Editing a nanobody against RimP

The target is the ribosome maturation factor RimP from Bacteroidota: MIKRQEIEDLIAEQLEGTDQFLVELTINEANKIQVFLDSDSQLTITDCIKVSRQIESNLDREEDDFELNVSSAGLDLPLRKQRQYKKHLNKLMKIKTNNDETLLLRMDKVNDKSIEGIPLKKNKNAKKGAKKQFIELERVEIPFSSIIEGKIEVVF

The starting binder is a nanobody, numbered sequentially along its chain: QVQLVESGGGLVQPGGSLRLSCAASRSLSPNTIGGWYRQAPGKERESVASHVSERVNVYADSVKGRFTISRDNAKNTVYLQMNSLKPEDTAVYYCTTYDEVTGEESWGQGTQVTVSS

The site combines a target helix, bearing Ile45, Ile49, Arg53 and Glu56, with a strand running from Glu67 to Ser72. The binder's CDR2 pairs with that strand backbone to backbone, its Val56 and Val58 rest against helix and strand, and its CDR3 residue Glu100 forms a salt bridge with the target's Arg53. All structures and binding effects here come from computed predictions, not from laboratory measurements. Edits always refer to the binder, and the starting design is the first running best.

How does the variant with tyrosine 59 to leucine, in CDR2, fare against the running best? It is predicted to fare about equally. Leucine, like tyrosine, lies against the target's Asn69 and pairs with the backbone of Val70, and its backbone adds a hydrogen bond to Ser71. The aromatic ring seems dispensable, but the running best stays.

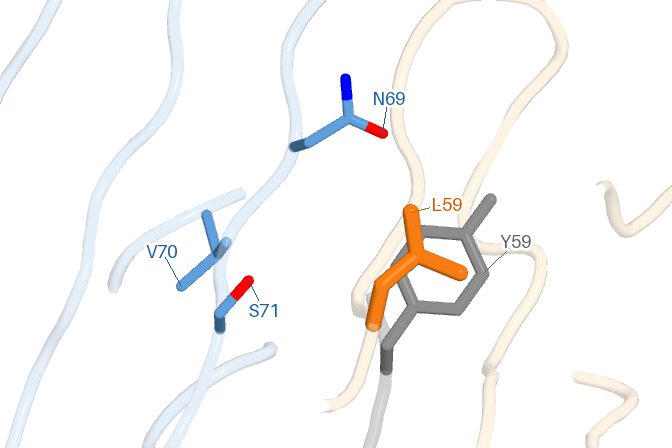
Tyrosine 59 to leucine beside Asn69, Val70 and Ser71, with the old side chain gray, the new one orange and target residues blue. The close-ups each come from a single predicted structure, whose polar contacts are dashed; the text follows the consensus of the predictions, so the two can differ.

Do arginine 55 to glycine, tyrosine 59 to tryptophan and glutamate 100 to tyrosine together weaken or strengthen the association? They weaken it greatly in the prediction, leaving no reliable pose. The edits remove salt bridges to the target's Asp60 and Arg53 and put a larger ring by Asn69, but their effects cannot be separated.

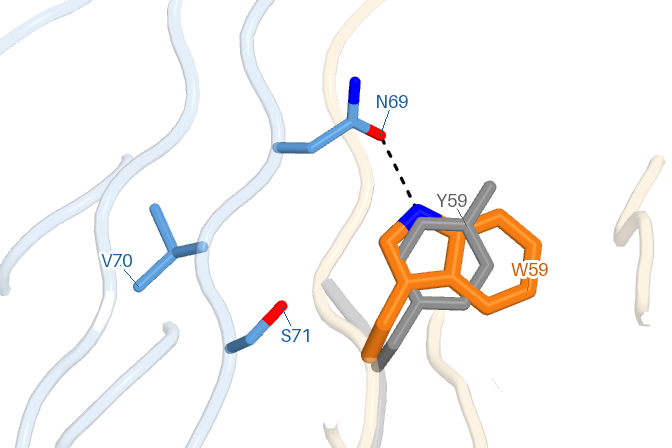
Tyrosine 59 to tryptophan near the target's Asn69, Val70 and Ser71.

Would you expect serine 50 to methionine, serine 53 to lysine and tyrosine 59 to leucine to help the binder engage? No, they should hinder it, and the binder's placement becomes uncertain. Leucine alone is neutral, so suspicion falls on the longer side chains replacing Ser50, which grazes the target's Ile45, and Ser53, which hydrogen-bonds to its Glu56.

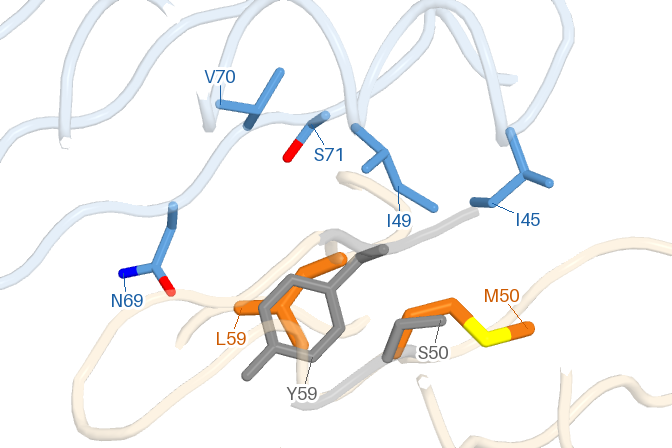
Tyrosine 59 to leucine and serine 50 to methionine, with the target's Ile45, Ile49 and Asn69 to Ser71.

Would arginine 55 to glycine with tyrosine 59 to asparagine compromise the binder's hold? Unlikely; the hold is predicted to tighten. Glycine gives up arginine's contacts with the target's Asp60, Asp64 and Phe66 but keeps the backbone bond to Leu68, and the neighbouring binder Glu54 gains a backbone bond to the target's Arg61. Asn59 hydrogen-bonds to Asn69, where tyrosine only packed. Either edit could be responsible, and both enter the running best.

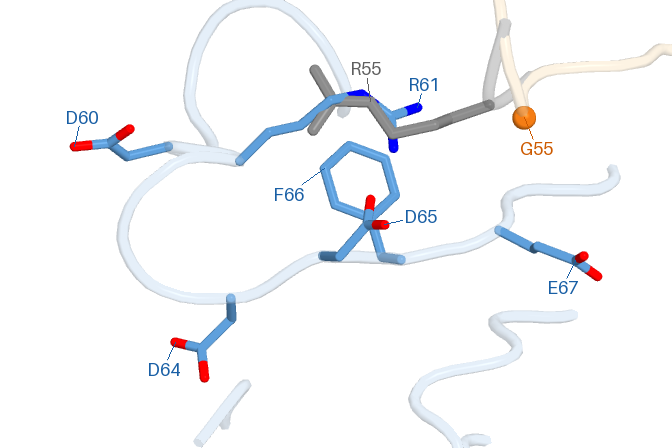
Arginine 55 to glycine beside the target's Asp60, Arg61 and Asp64 to Glu67.

With isoleucine 33 to proline and glutamate 54 to aspartate, is predicted binding stronger or weaker? Much weaker, with no dependable pose. In the running best, Ile33 of CDR1 touches the target's Ile49 and the backbone of Glu54 bonds to Arg61. Proline restricts the backbone and aspartate shortens a side chain, and either might disturb its loop.

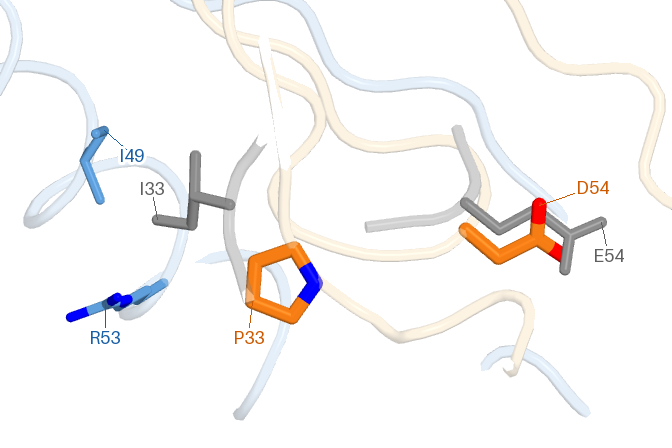
Isoleucine 33 to proline and glutamate 54 to aspartate, with the target's Ile49 and Arg53.

How does asparagine 57 to tyrosine compare with the running best? It is predicted to fare better and is carried forward. The CDR2 backbone still pairs with the target's Leu68 and Val70, while the ring now lies against Glu67 and Asn69, probably covering strand surface that asparagine leaves bare. The binder's Lys64 also reaches the target's Gln34, though Val52 loses touch with Ile49.

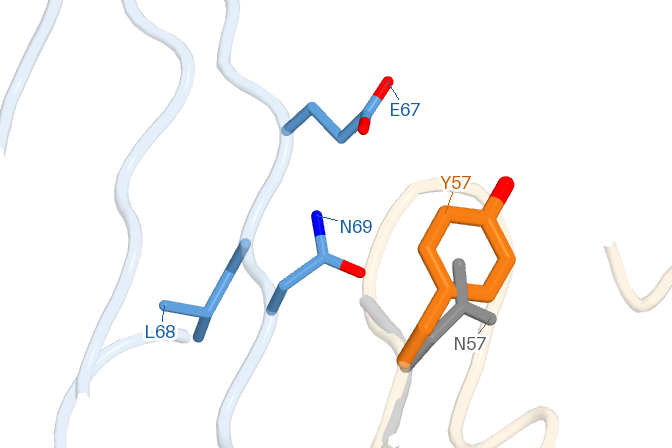
Asparagine 57 to tyrosine beside the target's Glu67, Leu68 and Asn69.

Does isoleucine 33 to proline, on its own, weaken or strengthen the association? It sharply weakens the modelled association, and no trustworthy pose emerges. Isoleucine offers a hydrophobic partner to the target's Ile49. Proline is shorter and lacks a backbone amide hydrogen, which may unsettle CDR1 in these surroundings.

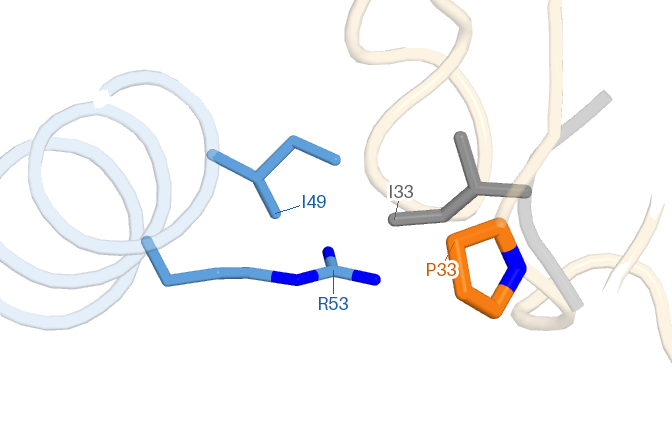
Isoleucine 33 to proline, overlaid on the earlier design's pose, near the target's Ile49 and Arg53.

Should tyrosine 57 to aspartate help the binder engage? No, it is expected to hinder engagement. Aspartate keeps the backbone pairing and hydrogen-bonds to the target's Asn69, and the binder's Asn59 gains a bond to Ser71. However, the ring's packing disappears and a negative charge arrives near the target's Glu67, which apparently outweighs the added bonds.

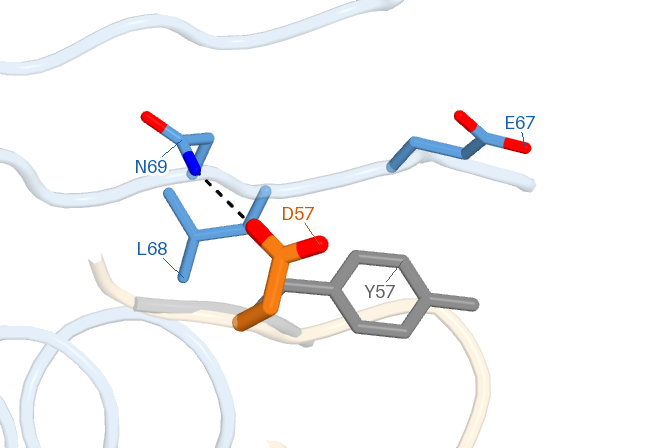
Tyrosine 57 to aspartate beside the target's Glu67, Leu68 and Asn69.

Would valine 52 to arginine with serine 53 to histidine compromise the hold? Yes, severely, according to a prediction that settles on no clear pose. Val52 rests against the target's Arg53, so arginine could bring both crowding and like-charge repulsion. Histidine also replaces the small hydroxyl-bearing partner of Glu56, and either edit might do the damage.

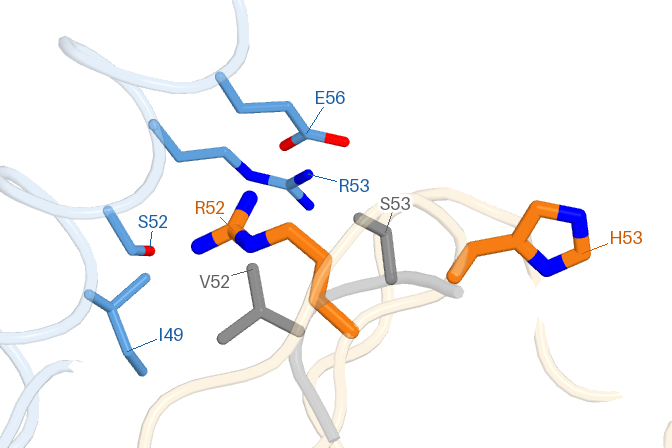
Valine 52 to arginine and serine 53 to histidine, overlaid on the earlier design's pose, with the target's Ile49, Ser52, Arg53 and Glu56.

Is binding stronger or weaker with glycine 55 to phenylalanine and tyrosine 57 to histidine? It is computed to be far weaker. Phe55 presses against the target's Arg61 and Glu67, while the binder's Glu54 loses its bond to Arg61. His57 keeps the backbone pairing but none of tyrosine's packing. Both losses plausibly contribute.

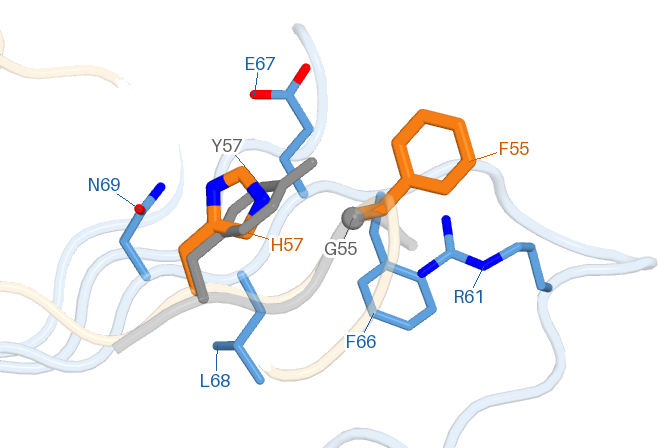
Tyrosine 57 to histidine and glycine 55 to phenylalanine, with the target's Arg61 and Phe66 to Asn69.

How does the variant with tyrosine 57 to asparagine and valine 101 to arginine fare? It is predicted to fare worse. Position 101, in CDR3, makes no lasting target contact with either side chain. Asn57 gives up the packing on the target's Glu67 and Asn69, and the binder's Lys64 leaves Gln34. Undoing the earlier gain at 57 is the likelier cause.

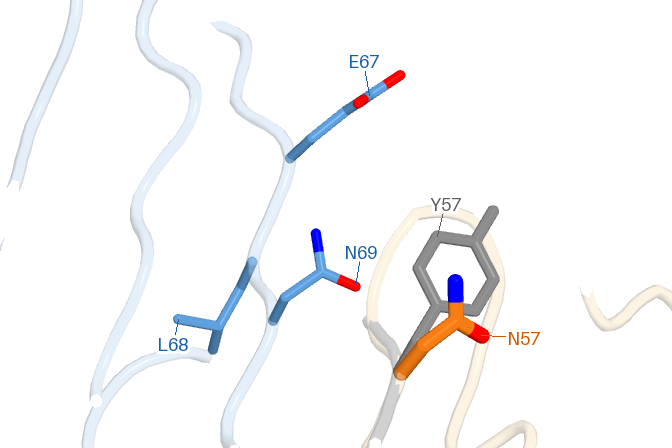
Tyrosine 57 to asparagine beside the target's Glu67, Leu68 and Asn69.

Do proline 30 to leucine and glycine 55 to valine weaken or strengthen the association? They are predicted to weaken it greatly, with no convincing pose. Pro30 only brushes the target's Arg53 but may shape CDR1. Branched valine may fit poorly where glycine pairs with Leu68. This variant cannot distinguish the two explanations.

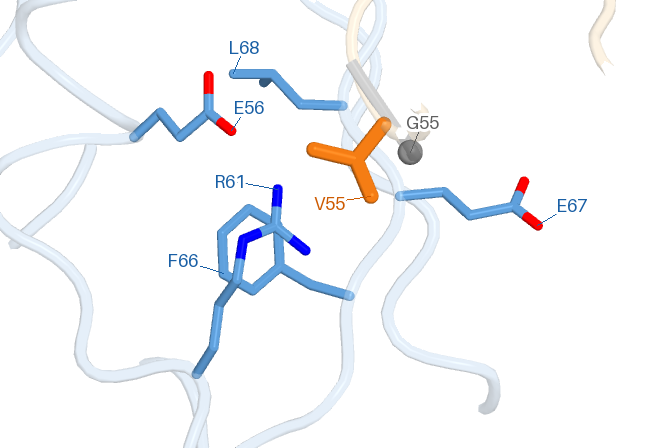
Glycine 55 to valine among the target's Glu56, Arg61 and Phe66 to Leu68.

Would you expect proline 30 to serine, tyrosine 57 to asparagine and asparagine 59 to tyrosine to aid engagement? No, they should hinder it. Ser30 makes no steady contact, and Asn57 again lacks the ring's packing. Tyr59 touches the target's Asn69 but loses the hydrogen bonds to Asn69, Val70 and Ser71. The binder's Val52 regains Ile49, apparently too little to offset a poorer fit along the strand.

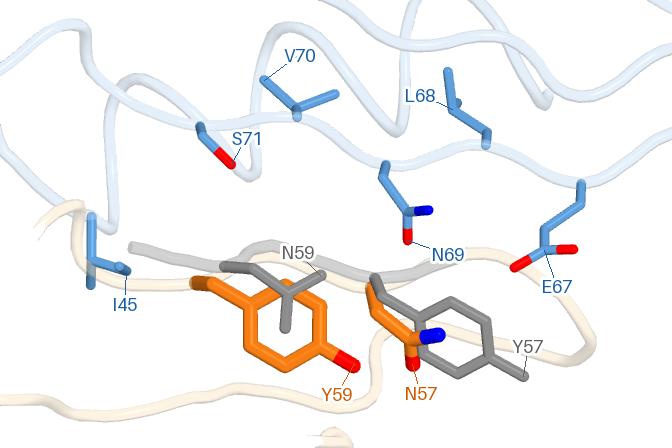
Asparagine 59 to tyrosine and tyrosine 57 to asparagine, with the target's Ile45 and Glu67 to Ser71.

Would tyrosine 57 to phenylalanine with tyrosine 98 to alanine compromise the hold? Yes, the predicted loss is large. Phe57 keeps the backbone pairing and the contact with the target's Glu67, losing only Asn69, and position 98 has no steady contact before or after. The contacts hardly explain so large a drop; Tyr98 may help support CDR3.

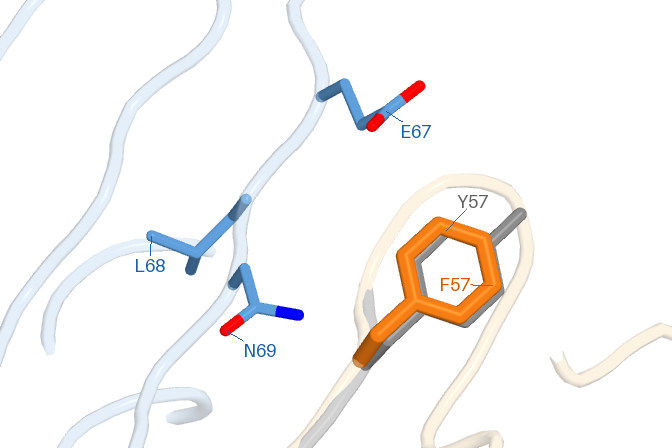
Tyrosine 57 to phenylalanine beside the target's Glu67, Leu68 and Asn69.

Does glycine 55 to histidine make binding stronger or weaker? Weaker, in the prediction. Histidine retains the backbone bond to the target's Leu68 and adds packing on Arg61, so lost contacts are not the explanation. Glycine's small size or backbone freedom may suit this part of CDR2 better.

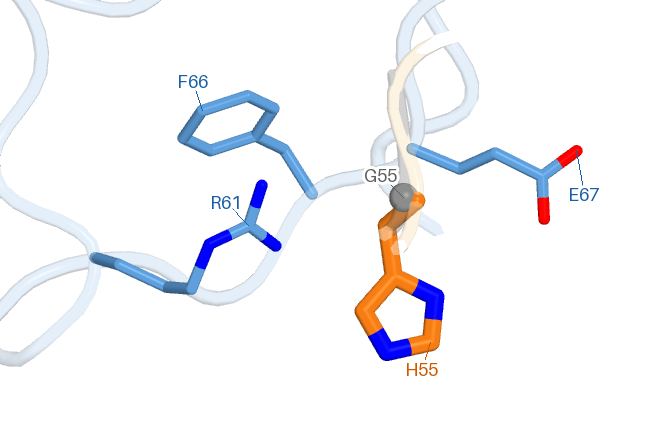
Glycine 55 to histidine near the target's Arg61, Phe66 and Glu67.

How does the variant with asparagine 31 to serine, isoleucine 33 to proline and serine 50 to threonine fare? It is predicted to fare better and becomes the running best. The backbone of Ser31 forms a new bond to the target's Arg53, Pro33 and the binder's Val52 both touch Ile49, and Thr50 still just grazes Ile45. Along the strand, Tyr57 leaves Asn69, while Asn59 trades its side-chain bond to Asn69 and its bond to Ser71 for bonds to Asn69 through its backbone and to the backbone of Ser72. Since proline alone is strongly unfavorable, its effect seems to depend on its companions, and no single edit earns the credit.

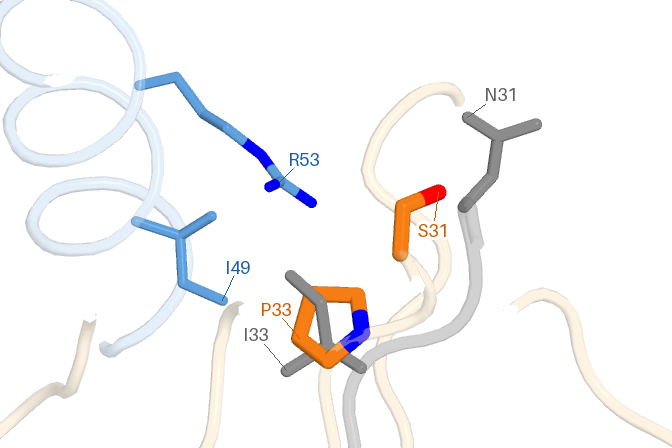
Isoleucine 33 to proline and asparagine 31 to serine beside the target's Ile49 and Arg53.

Does valine 52 to alanine weaken or strengthen the association? It weakens the predicted association drastically, and the pose becomes unreliable. Valine lies against both Ile49 and Arg53 on the target helix, and alanine is probably too short to fill that space.

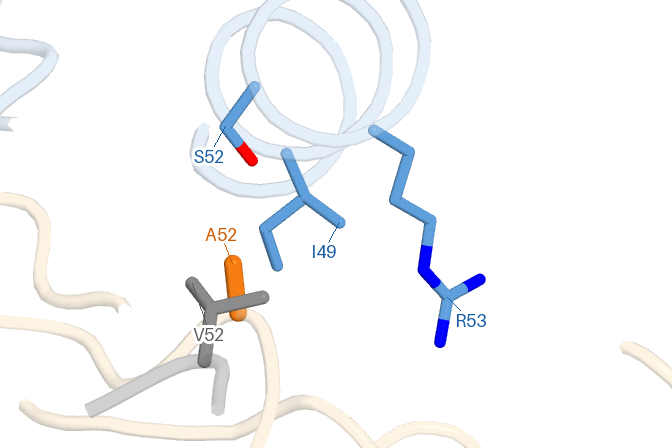
Valine 52 to alanine facing the target's Ile49, Ser52 and Arg53.

Would you expect glycine 55 to lysine to help engagement? No, it should hinder it greatly, and no credible pose remains. Lysine puts length and positive charge near the target's Arg61, where glycine contributes only a backbone bond to Leu68. The starting arginine holds a pose here, however, so size and charge alone are an incomplete explanation.

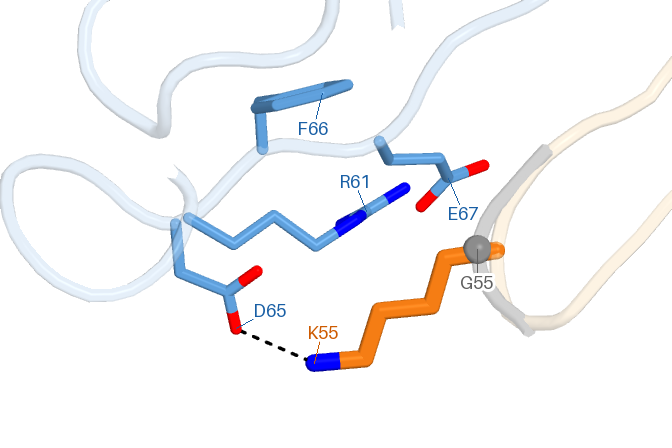
Glycine 55 to lysine near the target's Arg61 and Asp65 to Glu67.

The best design overall carries Ser31, Pro33, Thr50, Gly55, Tyr57 and Asn59, and is predicted to bind far better than the start, with a confidently modelled interface: QVQLVESGGGLVQPGGSLRLSCAASRSLSPSTPGGWYRQAPGKERESVATHVSEGVYVNADSVKGRFTISRDNAKNTVYLQMNSLKPEDTAVYYCTTYDEVTGEESWGQGTQVTVSS

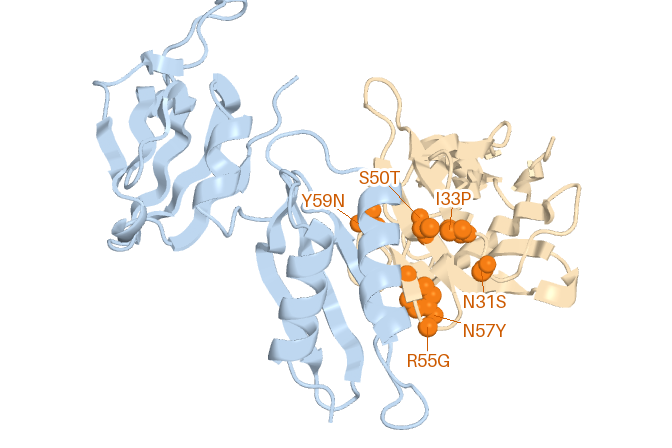
The whole final complex, with the target pale blue, the binder pale orange and side chains that differ from the start as orange spheres.

The predictions favor a binder whose CDR2 backbone, at positions 55, 57 and 59, pairs with the target's Leu68 and Val70. Along that strand they prefer glycine at 55, tyrosine at 57 against the target's Glu67, and asparagine at 59, though asparagine's benefit is never isolated.

Against the target helix they favor hydrophobic packing around Ile45 and Ile49, supplied by the binder's Val52, Val58 and Tyr98, and by Pro33 when Ser31 and Thr50 accompany it. The best design also keeps Ser53 bonded to the target's Glu56 and Glu100 paired with its Arg53, although neither is tested alone.

The predictions argue against histidine or lysine at 55, and probably other bulky residues there, as well as aspartate at 57, alanine at 52 and proline at 33 on its own. An added contact is no guarantee of better predicted binding, particularly when it costs packing that already fits.